Student: A phenylalanine on a helix stands out at this site on the target, a bacterial nuclear transport factor 2 family protein. The binder is a nanobody, numbered sequentially along its chain.

The target is: MNSQEGLEYIRGYFDDLFVKRNIDTLDDYLDKSYFDDDIGDPSVDHIQNSKEFLQNLFSCEPAINVEVLDAKVYDAVITAYLEWYKMNSNNRETIRKGVAIFVMNGKQIVKRHTFIYQSSEKVN

The starting nanobody is: EVQLQASGGGLVQAGGSLRLSCAASRSFDDGDISGWYRQAPGKQRELVASIYNEVNTYYPDSVKGRFAISRDNAENTVYLQMNSLKPEDTAVYYCNTGTSNWSQFWGQGTQVTVSS

Here is the predicted structure of the unmutated complex.
């Protein structure tokens, strides 16, 4: 997978989730071995946890969306630069900026980690 | 990893109130979304309240106006105030916190039983 293909893949992933709100598409994107080290518990269904997170996020912030600013591919790793935003009466408001790392097995994600480096809602 | 400890459940008559507490093992970040879910026997788990950045809240119509979620970052605790309880609110209640990397952590359930 070259960087243009990786960019198109990640844009499709976020479009399915954040534009189409098709949370069940995670079953197609996430490898069955998908494991989030922050959860840590191997008895927990990490895919189902991700679905529930998105359901909650969309309920709390229904205007949220994500723009993939760029992506690079090296080996089986996609690094994507992301901006979370919401539209407020035709005004775009940036919520967060971050860098997400996707470890791939074929066309499925086996691990993901996101570093948020800028947040407009920073409190305490 | 975040560990969550839910408490405050019990038996209450219809029309009564309960306050649930959920203590977290670490501080909440501003990207963390906390929630309360409930599950009755044989039913799917459903969201009843969520809170993001201490001001953005969500409630489904079944509990709106009766339930209030709050989060105390100094105490690392999420609360659910449940008022005007009905028998259909009977369920095991679970707290949850989702982190900015989209991982979720669940507490053990606390039973709420509302008698008619």
């Amino acid at each position: 997978m070259n960087s243009q293909e990786g960019l198109e893949y990640i844009r499709g992933y976020f479009d399915d989730l954040f534009v189409k709100r098709n949370i069940d598409t995670l079953d197609d994107y996430l490898d069955k071995s998908y494991f989030d080290d922050d959860i840590g518990d191997p008895s927990v269904d990490h895919i189902q946890n991700s679905k529930e997170f998105l359901q909650n996020l969309f309920s709390c912030e229904p205007a949220i969306n994500v723009e993939v600013l760029d992506a690079k591919v090296y080996d089986a790793v996609i690094t994507a630069y992301l901006e979370w935003y919401k539209m407020n009466s035709n005004n775009r408001e940036t919520i967060r900026k971050g860098v997400a790392i996707f470890v791939m097995n074929g066309k499925q994600i086996v691990k993901r980690h996101t570093f948020i480096y800028q947040s407009s809602e920073k409190v305490n | 990893e975040v560990q969550l400890q839910a408490s405050g459940g019990g038996l209450v008559q219809a029309g009564g109130s309960l306050r649930l507490s959920c203590a977290a093992s670490r501080s909440f970040d501003d990207g963390d979304i906390s929630g309360w879910y409930r599950q009755a026997p044989g039913k799917q788990r459903e969201l009843v309240a969520s809170i993001y950045n201490e001001v953005n809240t969500y409630y489904p119509d079944s509990v709106k106006g009766r339930f209030a979620i709050s989060r105390d970052n100094a105490e690392n605790t999420v609360y659910l105030q449940m008022n005007s309880l009905k028998p259909e609110d009977t369920a095991v209640y679970y707290c949850n916190t989702g982190t900015s990397n989209w991982s979720q952590f669940w507490g053990q359930g606390t039973q709420v039983t509302v008698s008619s």

Tutor: Every structure and binding outcome here is computed rather than measured. Each trial modifies the incumbent, the best design so far, and is compared with it.

Student: How would you classify changing the binder's glycine 31 to glutamate and isoleucine 33 to leucine, both in CDR1?

Tutor: Affinity-enhancing in the prediction, so this becomes the incumbent. The starting nanobody has no reliable placement on the target. Now Leu33 nestles against the target's Phe53, Asn56, Leu57 and Cys60, a largely hydrophobic helical patch. Glu31 rests on target Ile95 and hydrogen-bonds to target Ser120. This trial alone cannot divide the credit.

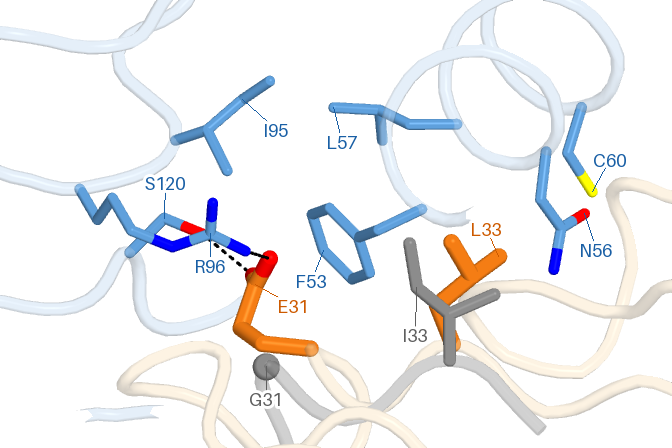
Glycine 31 to glutamate and isoleucine 33 to leucine, with old side chains gray, new ones orange, and target residues including Phe53, Leu57, Ile95 and Ser120 blue. Each close-up shows one of several predicted models, with close polar atoms joined by dashes; only those that persist from model to model count as bonds in the text.

Student: Does serine 103 to isoleucine, in CDR3, weaken or strengthen the association?

Tutor: It weakens the predicted association. Ser103 hydrogen-bonds to the backbone of target Asp38. Isoleucine touches the target's Asp38 and Ile39 but has no hydroxyl, and the added contact apparently cannot repay the lost bond.

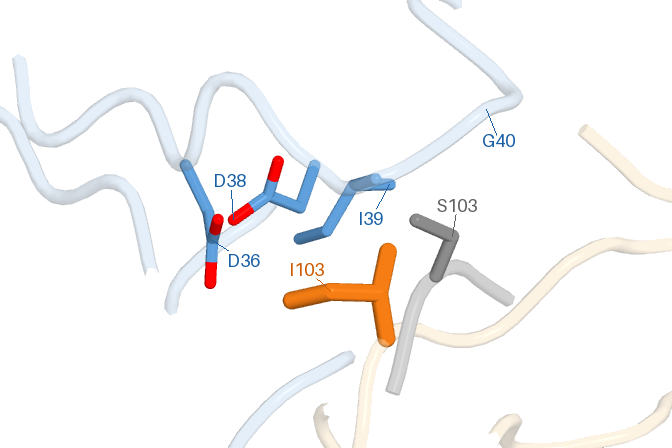
Serine 103 to isoleucine, beside target Asp36, Asp38 and Ile39.

Student: Does taking leucine 33 to isoleucine, keeping Glu31, make it bind better?

Tutor: No, it is predicted to bind worse. Isoleucine keeps only Leu57 of the target's helical patch, and binder Asn56 loses its hydrogen bond to target Glu61. Leucine therefore contributes in its own right, probably because branching farther from the backbone lets it cover the patch.

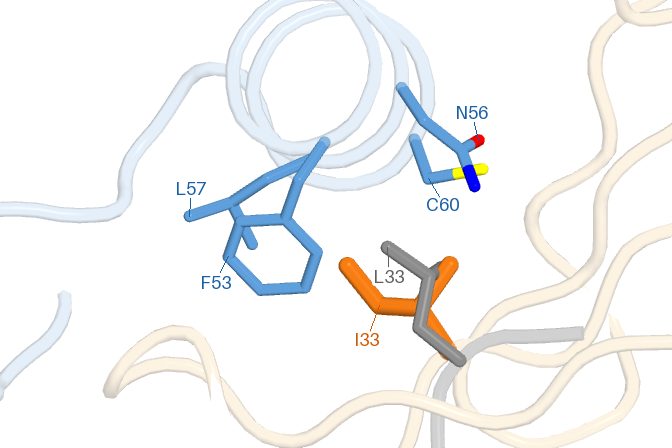
Leucine 33 to isoleucine, with target Phe53, Asn56, Leu57 and Cys60.

Student: Where do you class tyrosine 52 to leucine in CDR2, together with glycine 98 to glutamate in CDR3?

Tutor: As affinity-reducing, by computation. In the incumbent, Tyr52 lies against the target's Cys60 and Glu61, while Gly98 grazes target Phe53. The variant cannot be placed reliably. Losing a ring or bringing a charge near a hydrophobic patch could each be responsible.

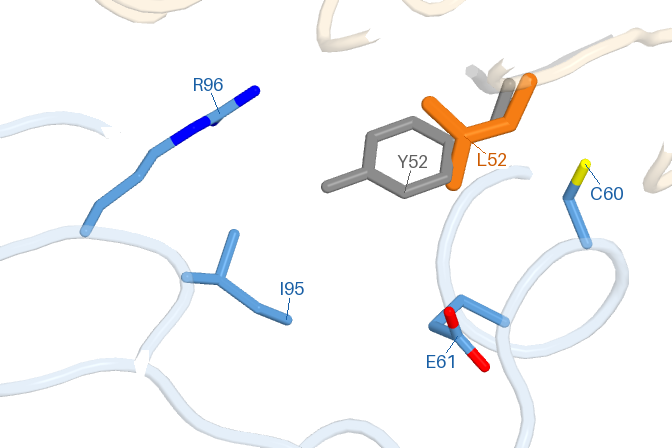
Tyrosine 52 to leucine, near target Cys60, Glu61, Ile95 and Arg96.

Student: Is the association weaker or stronger with tryptophan 102 to aspartate, in CDR3?

Tutor: Weaker, as modelled. Trp102 contacts the target's Phe18, Phe53, Leu57, Trp84 and Arg96. Aspartate instead forms a salt bridge with target Arg112, and the nanobody shifts. Binder Asn101 gains contacts, but binder Glu31 and Ser50 lose hydrogen bonds, and binder Arg45 loses its salt bridge to target Glu52. A small charged group seems a poor substitute for a large ring among hydrophobic neighbours.

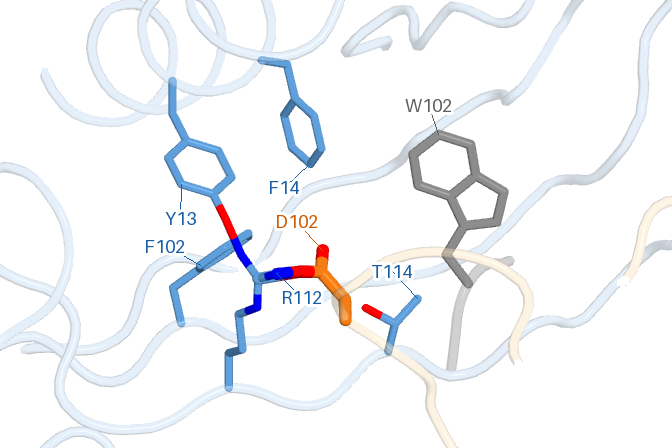
Tryptophan 102 to aspartate, with the old binder laid onto the new pose near target Tyr13, Phe14 and Arg112.

Student: Does serine 103 to threonine improve binding?

Tutor: No, predicted binding stays about the same, so serine remains. Threonine hydrogen-bonds to target Asp36 in place of the Asp38 backbone. Binder Ser100 and Asn101 gain contacts, while binder Asn56 loses its bond to target Glu61. Set beside isoleucine, this suggests that the hydroxyl is what suits this acidic loop.

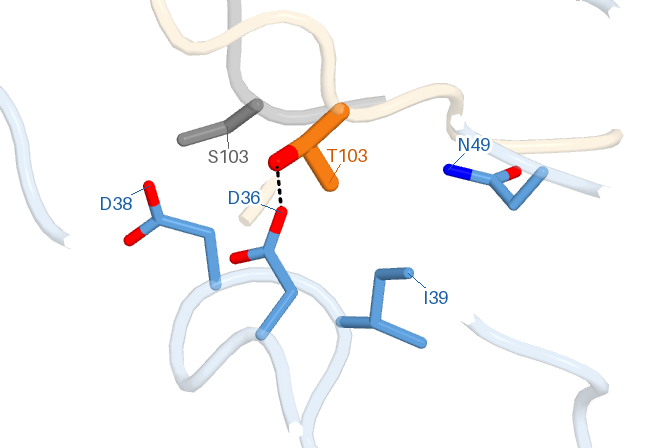
Serine 103 to threonine, beside target Asp36, Asp38 and Ile39.

Student: How does tyrosine 58 to leucine, in CDR2, classify?

Tutor: As strongly affinity-reducing in the prediction. Tyr58 leans on target Ser59, and with leucine no dependable binding arrangement emerges. The flat ring may fit the helix surface better, though that modest contact hardly explains so large a loss.

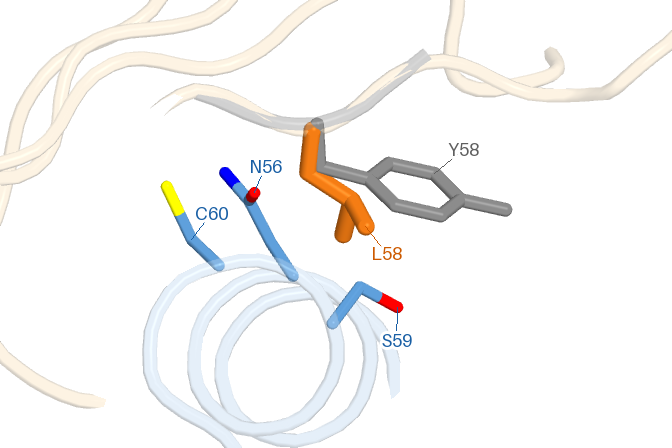
Tyrosine 58 to leucine, with the variant laid onto the earlier pose near target Asn56, Ser59 and Cys60.

Student: Do leucine 33 to valine and, in CDR2, asparagine 53 to tyrosine weaken or strengthen the association?

Tutor: They are predicted to weaken it greatly, leaving the placement uncertain. Valine may be too short for the helical patch that Leu33 covers. However, Asn53 only brushes target Lys86, and a bulky tyrosine there could also interfere, so neither replacement takes the blame alone.

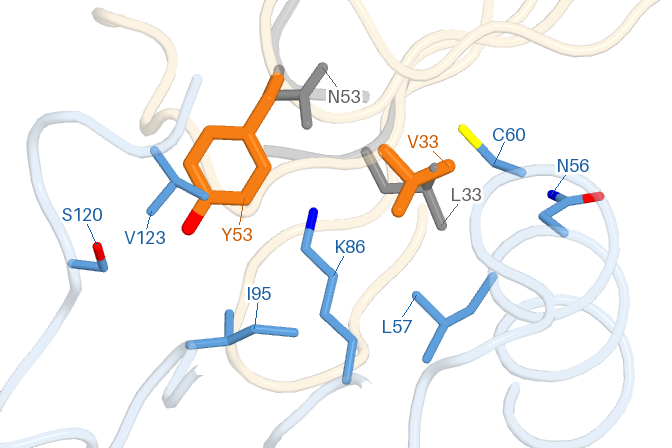
Leucine 33 to valine and asparagine 53 to tyrosine, with target Leu57, Cys60, Lys86 and Ile95.

Student: Does tyrosine 52 to phenylalanine make it bind better?

Tutor: Yes, predicted binding goes up, and Phe52 joins Glu31 and Leu33 in the incumbent. Tyrosine touches the target's Cys60 and Glu61, whereas phenylalanine keeps just Glu61, so the contacts do not explain the gain. Perhaps removing the hydroxyl avoids the cost of partly burying a polar group.

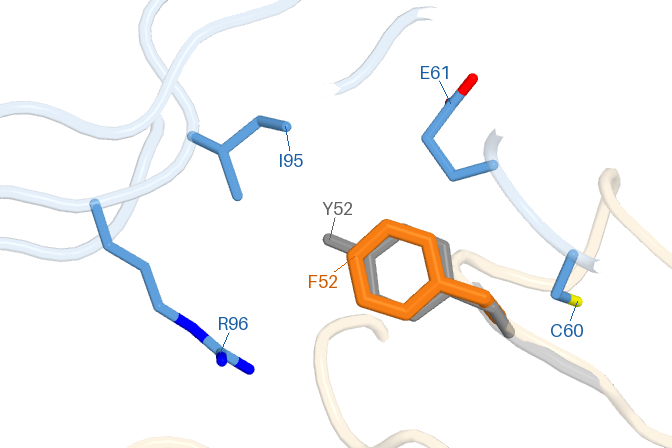
Tyrosine 52 to phenylalanine, near target Cys60, Glu61 and Ile95.

Student: What class does leucine 33 to proline fall into?

Tutor: Affinity-reducing, as computed. Proline retains only Phe53 of the target's patch. Binder Tyr37 gains contact with target Glu52, but binder Leu47 and Tyr58 part from target Asn56 and Cys60, respectively. Like isoleucine, proline seems to lack leucine's reach.

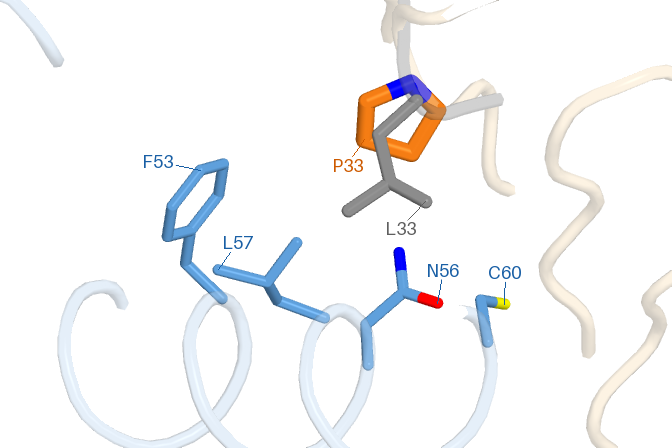
Leucine 33 to proline, with target Phe53, Asn56, Leu57 and Cys60.

Student: Does tyrosine 58 to asparagine loosen or tighten the association?

Tutor: It is predicted to loosen it sharply. In this incumbent, Tyr58 lies across the target's Ser59 and Cys60, while the variant has no trustworthy placement. Since neither hydrophobic leucine nor polar asparagine substitutes, the broad aromatic ring probably matters.

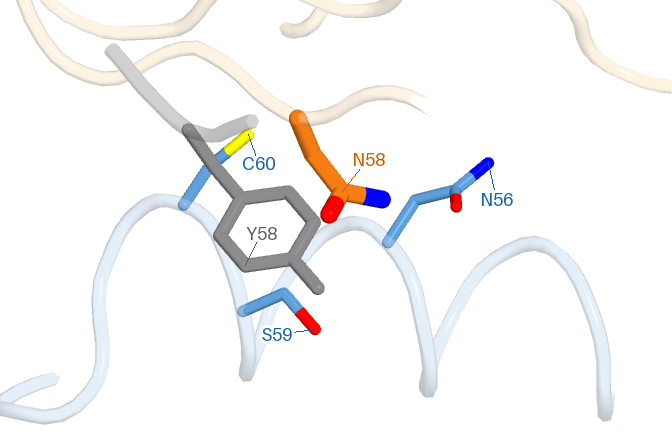
Tyrosine 58 to asparagine, near target Asn56, Ser59 and Cys60.

Student: Is binding better with serine 34 to glycine in CDR1 and serine 50 to threonine in CDR2?

Tutor: No, it is predicted to be far worse, with no clear bound arrangement. Binder Ser34 skims target Asn56, while binder Ser50 hydrogen-bonds to that residue and touches target Cys60. Threonine's extra methyl might crowd this spot, or glycine might slacken the backbone; the effects cannot be separated.

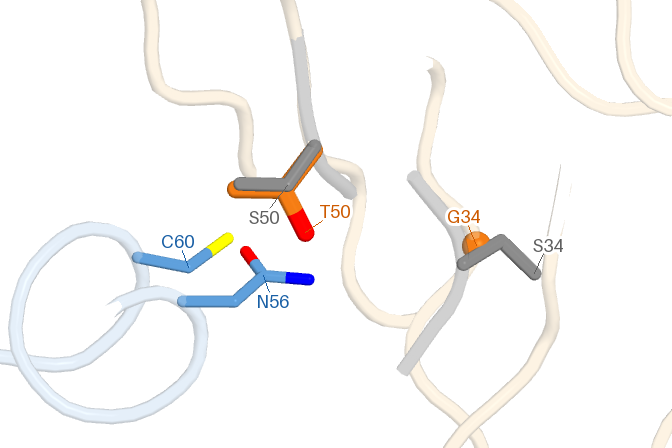
Serine 34 to glycine and serine 50 to threonine, with the variant laid onto the earlier pose near target Asn56 and Cys60.

Student: How would you classify leucine 33 to tyrosine plus serine 100 to glutamate, in CDR3?

Tutor: Strongly affinity-reducing, as modelled, and the new contacts are uncertain. Tyrosine may be too large for the patch that Leu33 fits. Ser100 hydrogen-bonds through its backbone to target Arg96, which a longer, charged side chain might disturb. Either could account for the loss.

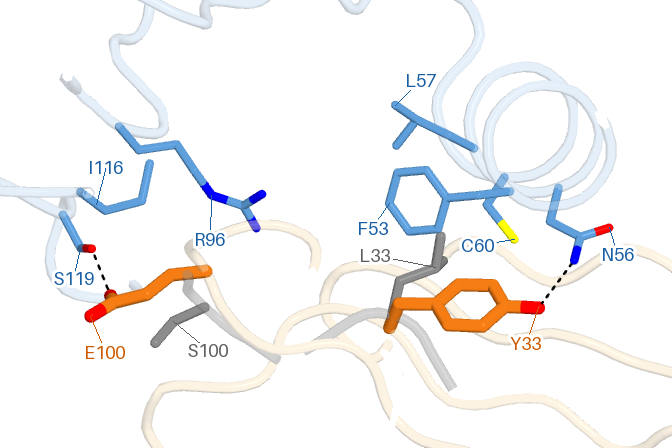
Leucine 33 to tyrosine and serine 100 to glutamate, with target Phe53, Leu57, Arg96 and Ile116.

Student: Does aspartate 32 to proline, in CDR1, weaken or strengthen the association?

Tutor: It does neither in the prediction, so aspartate stays. Both residues make only glancing contact with target Arg96, which may explain the tolerance. Binder Phe52 and Asn101 gain contacts, while Glu31 loses its hydrogen bond to target Ser120.

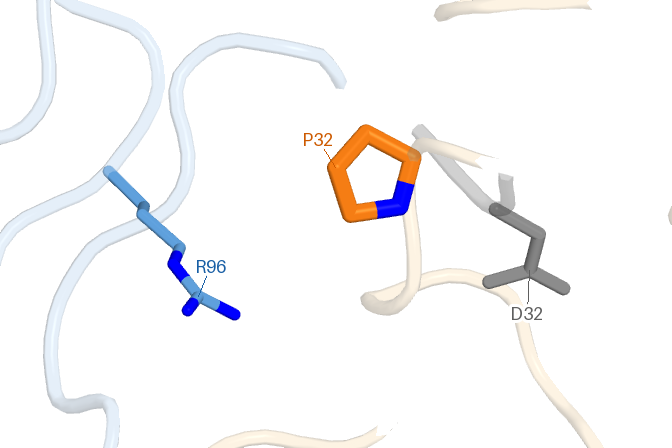
Aspartate 32 to proline, beside target Arg96.

Student: Does asparagine 53 to isoleucine make it bind better?

Tutor: Yes, predicted binding rises greatly, making this the incumbent. The position merely trades a faint contact with target Lys86 for one with target Ile95. Elsewhere, Phe52 gains target Leu57, Ser100 gains target Ile116, and the Asn101 backbone hydrogen-bonds to target Arg112, although Glu31 loses its bond to target Ser120. The benefit may be indirect, through better seating of the binder's loops.

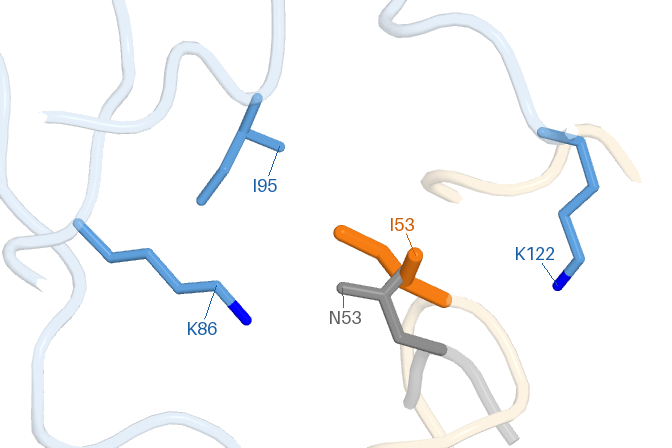
Asparagine 53 to isoleucine, near target Lys86, Ile95 and Lys122.

Student: Where do you class glutamate 54 to aspartate, in CDR2?

Tutor: As strongly affinity-reducing, by prediction. Glu54 just reaches target Lys122, and the shorter aspartate makes no lasting contact. Binder Glu31 and Trp102 lose hydrogen bonds to target Ser119 and Asn49, respectively, and Asn101 leaves target His113. With charge unchanged, length seems important, though so slight a contact does not explain the size of the drop.

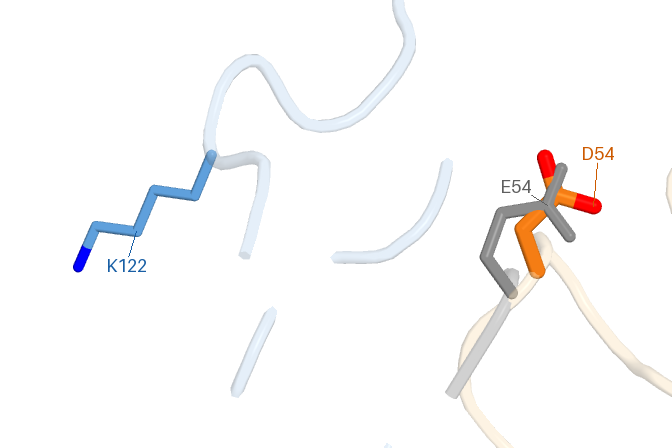
Glutamate 54 to aspartate, beside target Lys122.

Student: Which design is best overall?

Tutor: The one carrying Glu31, Leu33, Phe52 and Ile53. It is predicted to bind far better than the start, with a confidently modelled interface.

Its sequence is: EVQLQASGGGLVQAGGSLRLSCAASRSFDDEDLSGWYRQAPGKQRELVASIFIEVNTYYPDSVKGRFAISRDNAENTVYLQMNSLKPEDTAVYYCNTGTSNWSQFWGQGTQVTVSS

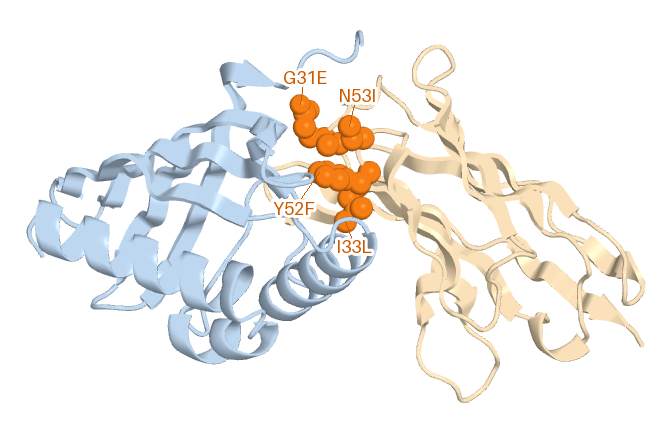
The whole final complex, with the target pale blue, the binder pale orange, and side chains that differ from the start as orange spheres.

Student: What does this target want from a binder?

Tutor: The predictions favor a closely fitted hydrophobic centre. Binder Leu33 covers the helix around target Phe53 and Leu57, and Trp102 sits among the target's Tyr13, Leu17, Phe18, Phe53 and Leu54. Phe52 puts a plain aromatic ring against the target's Leu57, Cys60, Ile64 and Ile95, while Tyr58 covers target Ser59 and Cys60. At the binder's edge, they favor isoleucine at 53 and glutamate at 54.

Polar contacts surround that centre. Binder position 103 suits a small hydroxyl side chain facing target Asp36. Binder Tyr37 and Ser50 hydrogen-bond to target Asn56, Glu31 to target Ser119, and Gln104 to target Asn49, while Arg45 pairs with target Glu52, though no trial isolates these binder residues.

The predictions favor avoiding isoleucine or proline at binder position 33, losing the ring at 58 or 102, putting isoleucine at 103, and shortening Glu54. Even conservative replacements can be costly here, so shape and reach deserve as much care as charge or hydrophobicity.